The target is a bacterial carrier domain-containing protein.

Target sequence: MPILHDMDAILREELGRRNCFPEHIQPEDQLTSLGFDSSSVLRVISVMEEHYELDYEKMTDGLWTVADLLRLISSK

Starting nanobody, numbered sequentially along the chain: QVQLQESGGGLVQPGGSLRLSCAASGSISKIKRMGWYRQDPGKGRELVALIFSPGTIGYAGSVKGRFTISRDNAKNTVYLEMSSLKPEDTAVYYCNARARLLDGSSRKFWGQGTQVTVSS

In silico complex, binder last:
């Protein structure tokens, strides 16, 4: 799934060399379980803005998963 | 065709408070999100806080609990209430917005910056 691969690259770059990052991310992975906090999630969204059109109506108030980030990406 | 006008910066002692404002004007159809970055001399700009069009808010960890972002949609204005200020909060604070213009395009805009200095 090419977009999941692109998302994996963005997430790895944001965290740097962290031992807790899995070999393959899954859509259901919670970002906090991958080592992200509110600060780093906000930075990921900022990076995503450079590569994709985002639909901010799909922002979540709760815990973020990888699928939640993918949902932000507009198909348009 | 869009201008961001910041105000409210200044010199304050540690533990003090400031309120920054940023008003967006021009050929705007919709503000998609607005917020604040800051920059120390010789460094890149650091994200401080964003408010997105649905109302979702995000803060950098270093300011969470001390800074509050809010907006007035009628005025296309975003505010940053800064309290419990520390010397490390000293920076130029830049307003940033992503907006859809009346011509249908979406663009990112920066203000000119306002200096905040926290010093005893």
């Amino acid at each position: 799934m090419p977009i999941l691969h692109d998302m994996d690259a963005i997430l790895r770059e944001e965290l740097g060399r962290r031992n807790c990052f899995p070999e393959h991310i899954q859509p259901e992975d919670q970002l906090t379980s991958l080592g992200f906090d509110s600060s780093s999630v906000l930075r990921v969204i900022s990076v995503m803005e450079e590569h994709y059109e985002l639909d901010y109506e799909k922002m979540t108030d709760g815990l973020w998963t990888v699928a939640d980030l993918l949902r932000l990406i507009s198909s348009k | 065709q869009v201008q961001l006008q910041e105000s409210g910066g200044g010199l304050v002692q540690p533990g003090g408070s400031l309120r920054l404002s940023c008003a967006a004007s021009g050929s705007i159809s919709k503000i998609k999100r607005m917020g604040w970055y800051r920059q120390d001399p010789g460094k890149g700009r650091e994200l401080v806080a964003l408010i997105f069009s649905p109302g979702t808010i995000g803060y950098a960890g270093s300011v969470k609990g001390r800074f509050t972002i809010s907006r007035d949609n009628a005025k296309n204005t975003v505010y940053l209430e800064m309290s419990s200020l520390k010397p490390e909060d000293t920076a130029v604070y830049y307003c940033n917005a992503r907006a859809r213009l009346l011509d249908g395009s979406s663009r990112k805009f920066w203000g000119q910056g306002t200096q905040v200095t926290v010093s005893s």

All structures and outcomes here are computed predictions, and none has been confirmed by experiment.

## Variant 1: T56I

With T56I in CDR2, predicted affinity rises. The threonine rests against the target's M59, while isoleucine also reaches T60 and D61. A larger, nonpolar side chain probably covers the surface around the methionine better. Elsewhere, the binder's K32 gains a hydrogen bond to the backbone of target L54. This variant becomes the parent sequence.

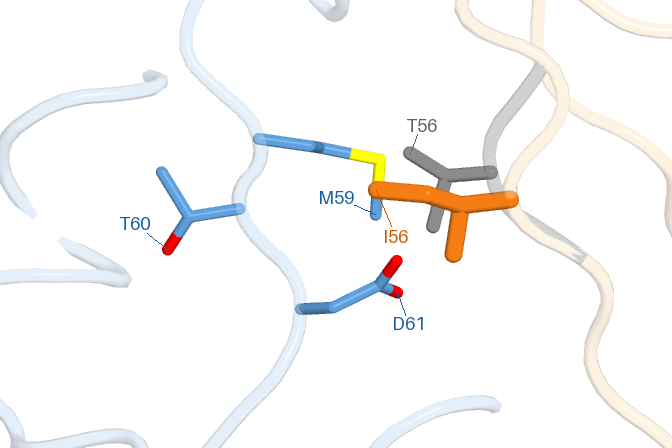
T56I beside target M59, T60 and D61, with the old side chain in gray, the new one in orange and target residues in blue. Each close-up shows one of several predicted models, with close polar atoms joined by dashes; the text follows the consensus of the predictions, so the two can differ.

## Variant 2: F52I and K108Y

Pairing F52I in CDR2 with K108Y in CDR3 sends predicted affinity sharply down, and no reliable complex emerges. In the parent, F52 lies on a hydrophobic patch formed by the target's L42, I45, Y56 and M59, and K108 makes a salt bridge with target E50. Isoleucine may cover too little of the patch, and tyrosine has no positive charge. Either could be responsible, and both are discarded.

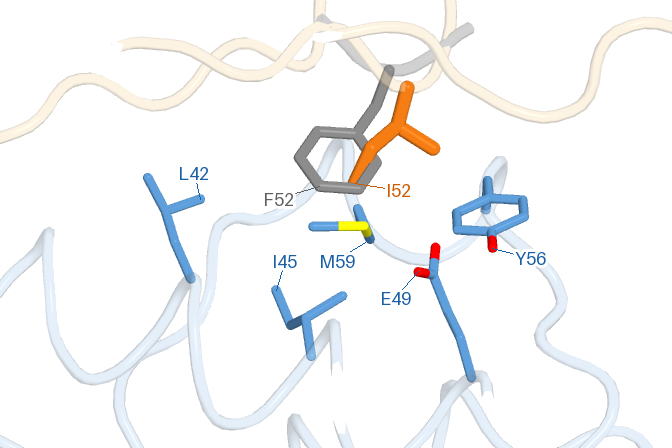
F52I with target L42, I45, E49, Y56 and M59.

## Variant 3: R33S

R33S, in CDR1, leaves predicted binding greatly reduced, with no convincing placement of the binder. The arginine pairs with the target's E49 and lies against its Y56. Serine is short and uncharged, and this particular parent seems unable to spare those contacts. The parent sequence stays as it is.

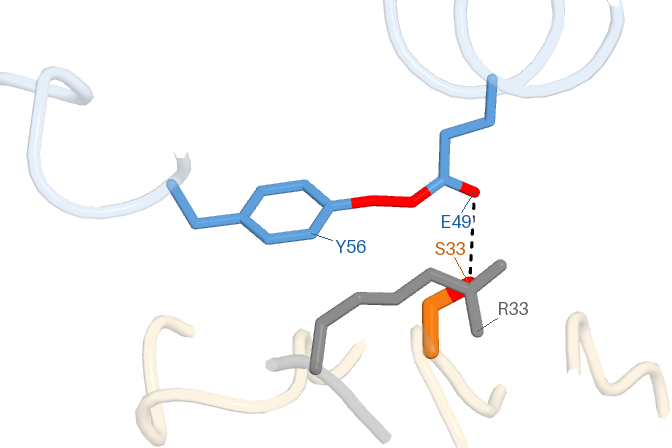
R33S with target E49 and Y56.

## Variant 4: I57T and R98V

I57T in CDR2 and R98V in CDR3 together come out ahead in the prediction. Binder position 57 makes no lasting contact before or after. R98 only grazes the target's E49 in the parent, and valine grazes E49 and Y56.

The gains appear elsewhere: the binder's P54 meets target T60, and its K108 forms a salt bridge with target E49. Removing an arginine may leave more room for that lysine, although the mutations' effects cannot be separated. Both are carried forward.

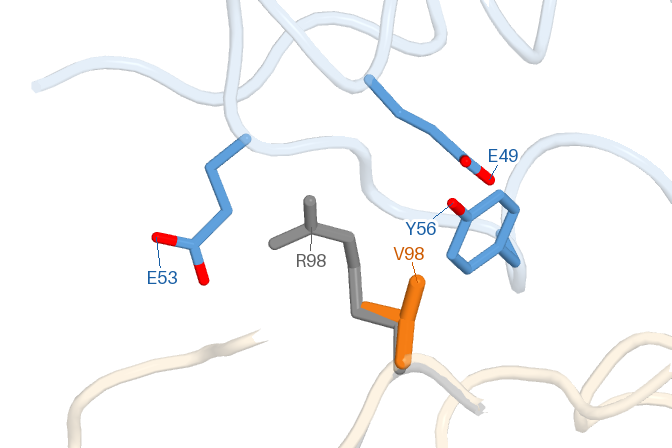
R98V with target E49, E53 and Y56.

## Variant 5: R33S and F52Y

Predicted affinity is higher when R33S is combined with F52Y. S33 hydrogen-bonds to the target's E49 in place of the arginine's salt bridge. The binder's new tyrosine keeps the hydrophobic patch covered and also touches E49.

CDR1 rearranges its other contacts. K32 leaves the target's L54 and Y56, settles against E49, and hydrogen-bonds to the backbone of target E49 and Y52. Binder K30 loses its salt bridge to target E57. The contrast with variant 3 suggests that the value of serine depends on the surrounding binder residues. This is the new parent sequence.

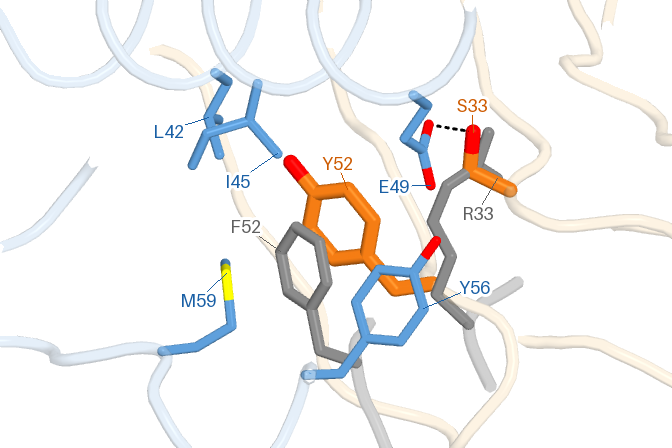
F52Y and R33S with target L42, I45, E49, Y56 and M59.

## Variant 6: N96T and V98D

Two CDR3 mutations, N96T and V98D, make predicted affinity fall steeply and leave the binder's position uncertain. In the parent, N96 brushes the target's S46, and V98 now sits against its E49. Aspartate would put a negative charge beside that glutamate, so repulsion is plausible, though N96T may contribute. Neither is kept.

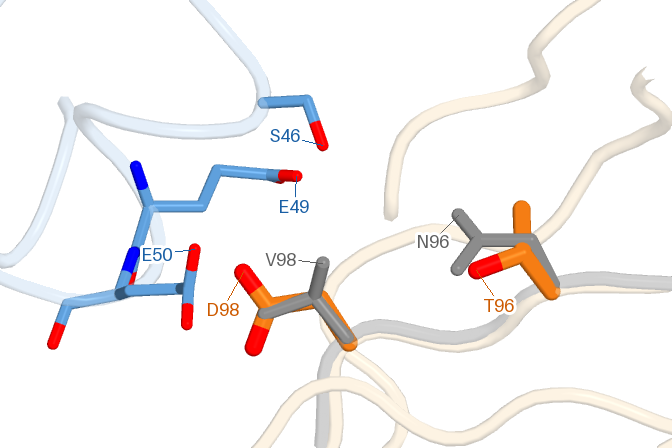
V98D and N96T, laid onto the parent's pose, with target S46, E49 and E50.

## Variant 7: S106T and K108S

The variant carrying S106T and K108S, both in CDR3, comes out far behind in the prediction, without a dependable pose. Both original residues lie against the target's E50, and K108 adds a salt bridge to it and a hydrogen bond to target S46. Serine lacks lysine's reach and charge, which looks more disruptive than threonine's extra methyl group. The parent stands.

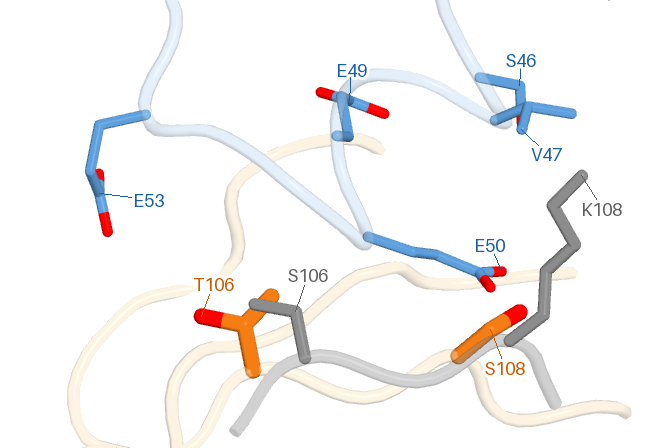
K108S and S106T with target S46, V47, E49, E50 and E53.

## Variant 8: L50Y and Y52R

With L50Y and Y52R in CDR2, predicted affinity is much lower and no credible complex forms. The binder's L50 lightly touches target L42, while its Y52 covers the hydrophobic patch. Arginine would bring a charge onto that largely nonpolar surface, and a tyrosine at 50 could crowd its edge. The pair is dropped.

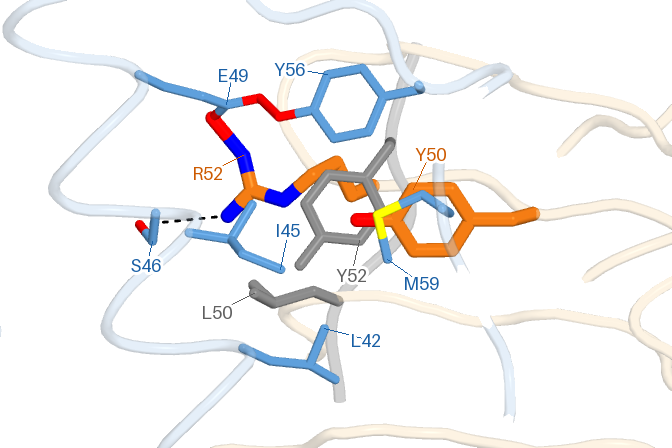
Y52R and L50Y with target L42, I45, S46, E49, Y56 and M59.

## Variant 9: S33R and K108Y

Predicted binding is reduced by S33R together with K108Y. R33 regains its salt bridge to the target's E49 and its contact with Y56, and the binder's K30 and K32 return to their earlier partners. Y108 leans on target E49 but loses the lysine's bonds to S46 and E50.

The restored contacts apparently do not make up for those given away, so the parent is retained. A pose does survive with Y108, hinting that F52I mattered in variant 2, although the backgrounds differ.

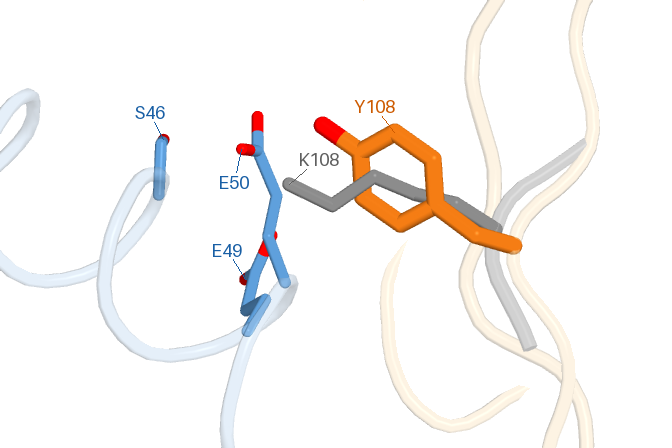
K108Y, with the parent laid onto the new pose, beside target S46, E49 and E50.

## Variant 10: I56P and G58D

Introducing I56P and G58D into CDR2 causes a large fall in predicted affinity, and the model cannot place the binder reliably. In this parent, I56 packs against the target's Y56 and M59, and G58 just reaches its L42. Proline may distort the loop, while aspartate would add bulk and charge beside a leucine. Neither goes forward.

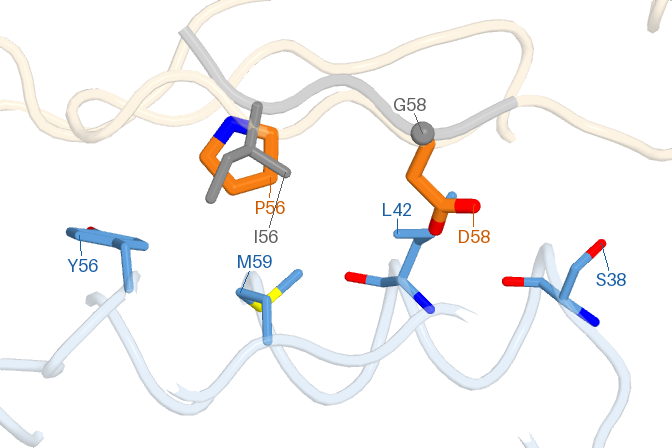
I56P and G58D, laid onto the parent's pose, with target S38, L42, Y56 and M59.

## Variant 11: S53T and G58N

S53T and G58N, also in CDR2, give a much lower predicted affinity and no trustworthy pose. The binder's S53 and G58 only skim target Y56 and L42, respectively, so lost contacts explain little. The loop may need small residues here or the backbone freedom of glycine, though G58 is never changed alone. The parent remains.

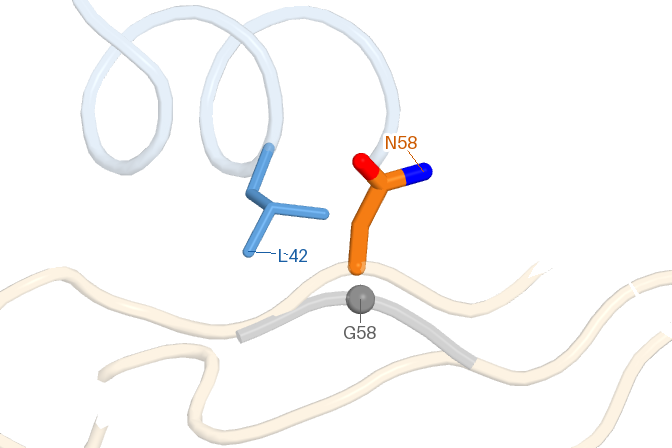
G58N beside target L42.

## Variant 12: K32M and P54V

Predicted affinity drops heavily with K32M in CDR1 and P54V in CDR2, and the binding arrangement is unresolved. Methionine has roughly lysine's length but lacks the amino group that bonds to the backbone of target E49 and Y52 and pairs with E53. Valine also replaces a rigid proline resting on target Y56. Either loss could matter, and both mutations are set aside.

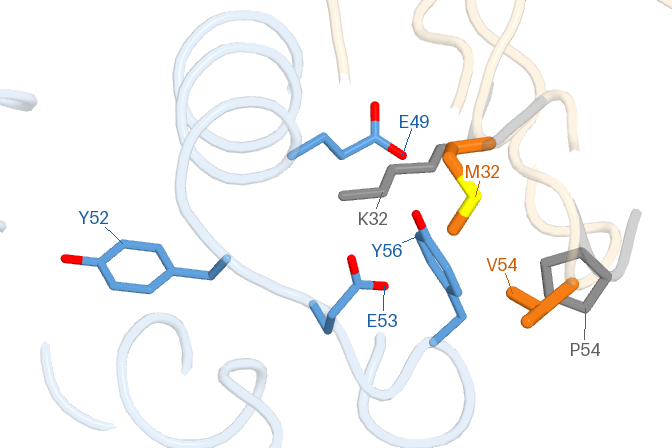
K32M and P54V, laid onto the parent's pose, with target E49, Y52, E53 and Y56.

## Variant 13: K32V and S33K

K32V with S33K greatly reduces predicted binding, leaving no well-defined complex. In effect, the lysine moves one place along CDR1. Valine cannot make K32's polar contacts, and the new lysine replaces the serine that bonds to target E49. Net charge is preserved, which suggests that its placement matters. The parent is unchanged.

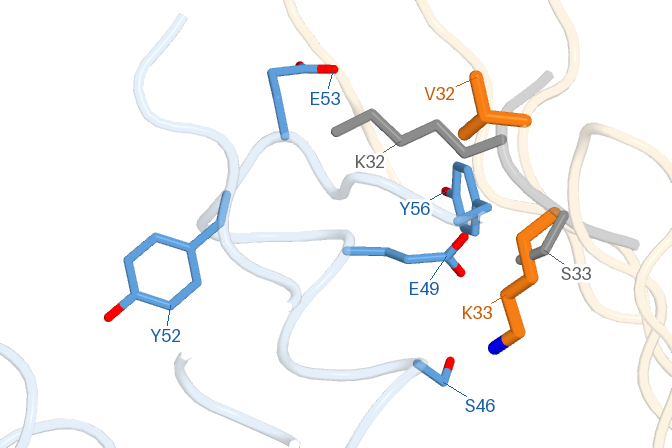
K32V and S33K, laid onto the parent's pose, with target S46, E49, Y52, E53 and Y56.

## Variant 14: V98R and K108S

Combining V98R with K108S puts the variant far behind in the prediction, with no settled pose. The binder loses valine's packing against target E49 and lysine's bonds to S46 and E50. Arginine at 98 is compatible with a pose in earlier parents, so suspicion falls on K108S, which variant 7 shares. Neither mutation is adopted.

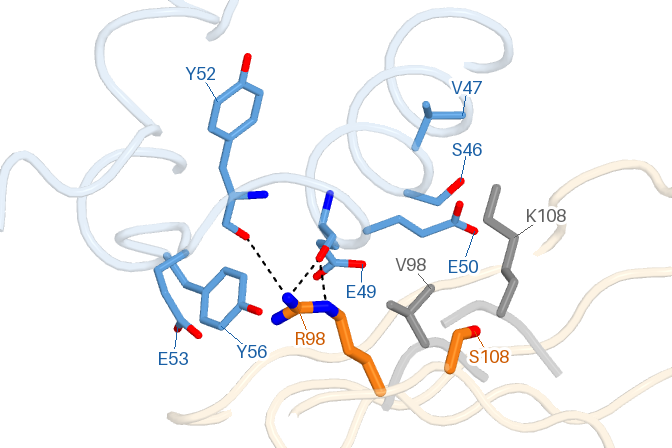
V98R and K108S with target S46, V47, E49, E50, Y52, E53 and Y56.

## Variant 15: Y59S

After Y59S in CDR2, predicted binding is essentially unchanged. Tyrosine and serine both make only glancing contact with the target's S38 and L42, so the ring seems to add little. The parent keeps its tyrosine.

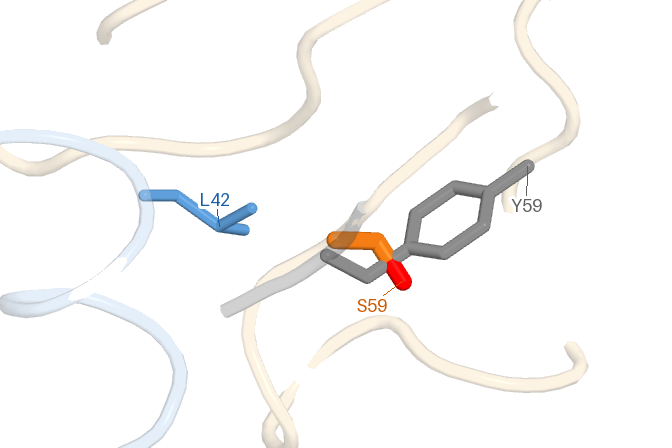
Y59S beside target L42.

## Variant 16: Y52F and T57A

Predicted binding is improved by Y52F and T57A in CDR2. Phenylalanine touches the same target residues as tyrosine (L42, I45, E49, Y56 and M59), suggesting that the hydroxyl is dispensable. Position 57 still has no lasting contact, while the binder's framework residue L47 gains one with target S39. These small differences do not reveal which mutation helps. Both are kept.

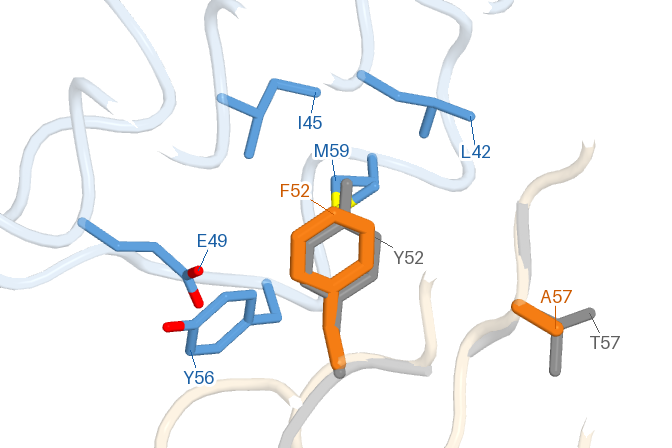
Y52F with target L42, I45, E49, Y56 and M59.

## What the predictions favor

Variant 16 is the best design overall, differing from the start by R33S, T56I, I57A and R98V. Its predicted affinity is much higher than the starting nanobody's, and its modelled interface has moderate confidence.

Final sequence: QVQLQESGGGLVQPGGSLRLSCAASGSISKIKSMGWYRQDPGKGRELVALIFSPGIAGYAGSVKGRFTISRDNAKNTVYLEMSSLKPEDTAVYYCNAVARLLDGSSRKFWGQGTQVTVSS

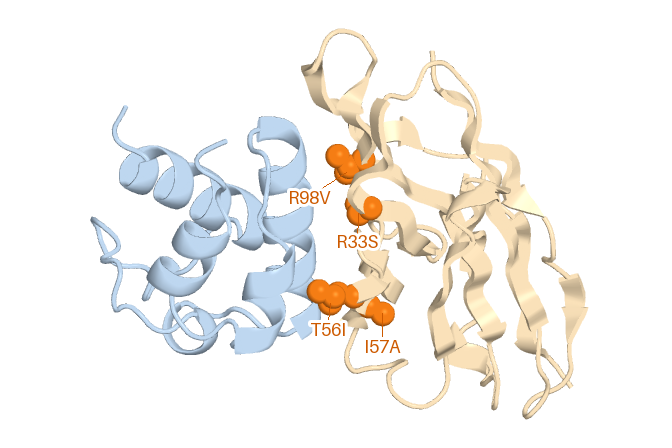
The final complex, with the target in pale blue, the binder in pale orange and side chains that differ from the start as orange spheres.

On the target's hydrophobic patch of L42, I45, Y56 and M59, the predictions favor an aromatic ring at binder position 52, surrounded by nonpolar L47, L50, P54 and I56. Isoleucine at 56 is the one gain traced to a single mutation.

Along the acidic stretch of target E49, E50 and E53, they favor well-placed positive charges. Binder K32 pairs with E53 and bonds to the target backbone, R100 also pairs with E53, and K108 engages E50 and S46. Next to target E49, the best design uses small, neutral S33 and V98, though serine's success depends on its background.

The predictions argue against replacing K32 or K108, losing the ring at 52, putting an acid at 98, introducing proline at 56 or enlarging G58. These cautions all come from paired mutations, so each is tentative. Binder positions 57 and 59 appear more tolerant of change.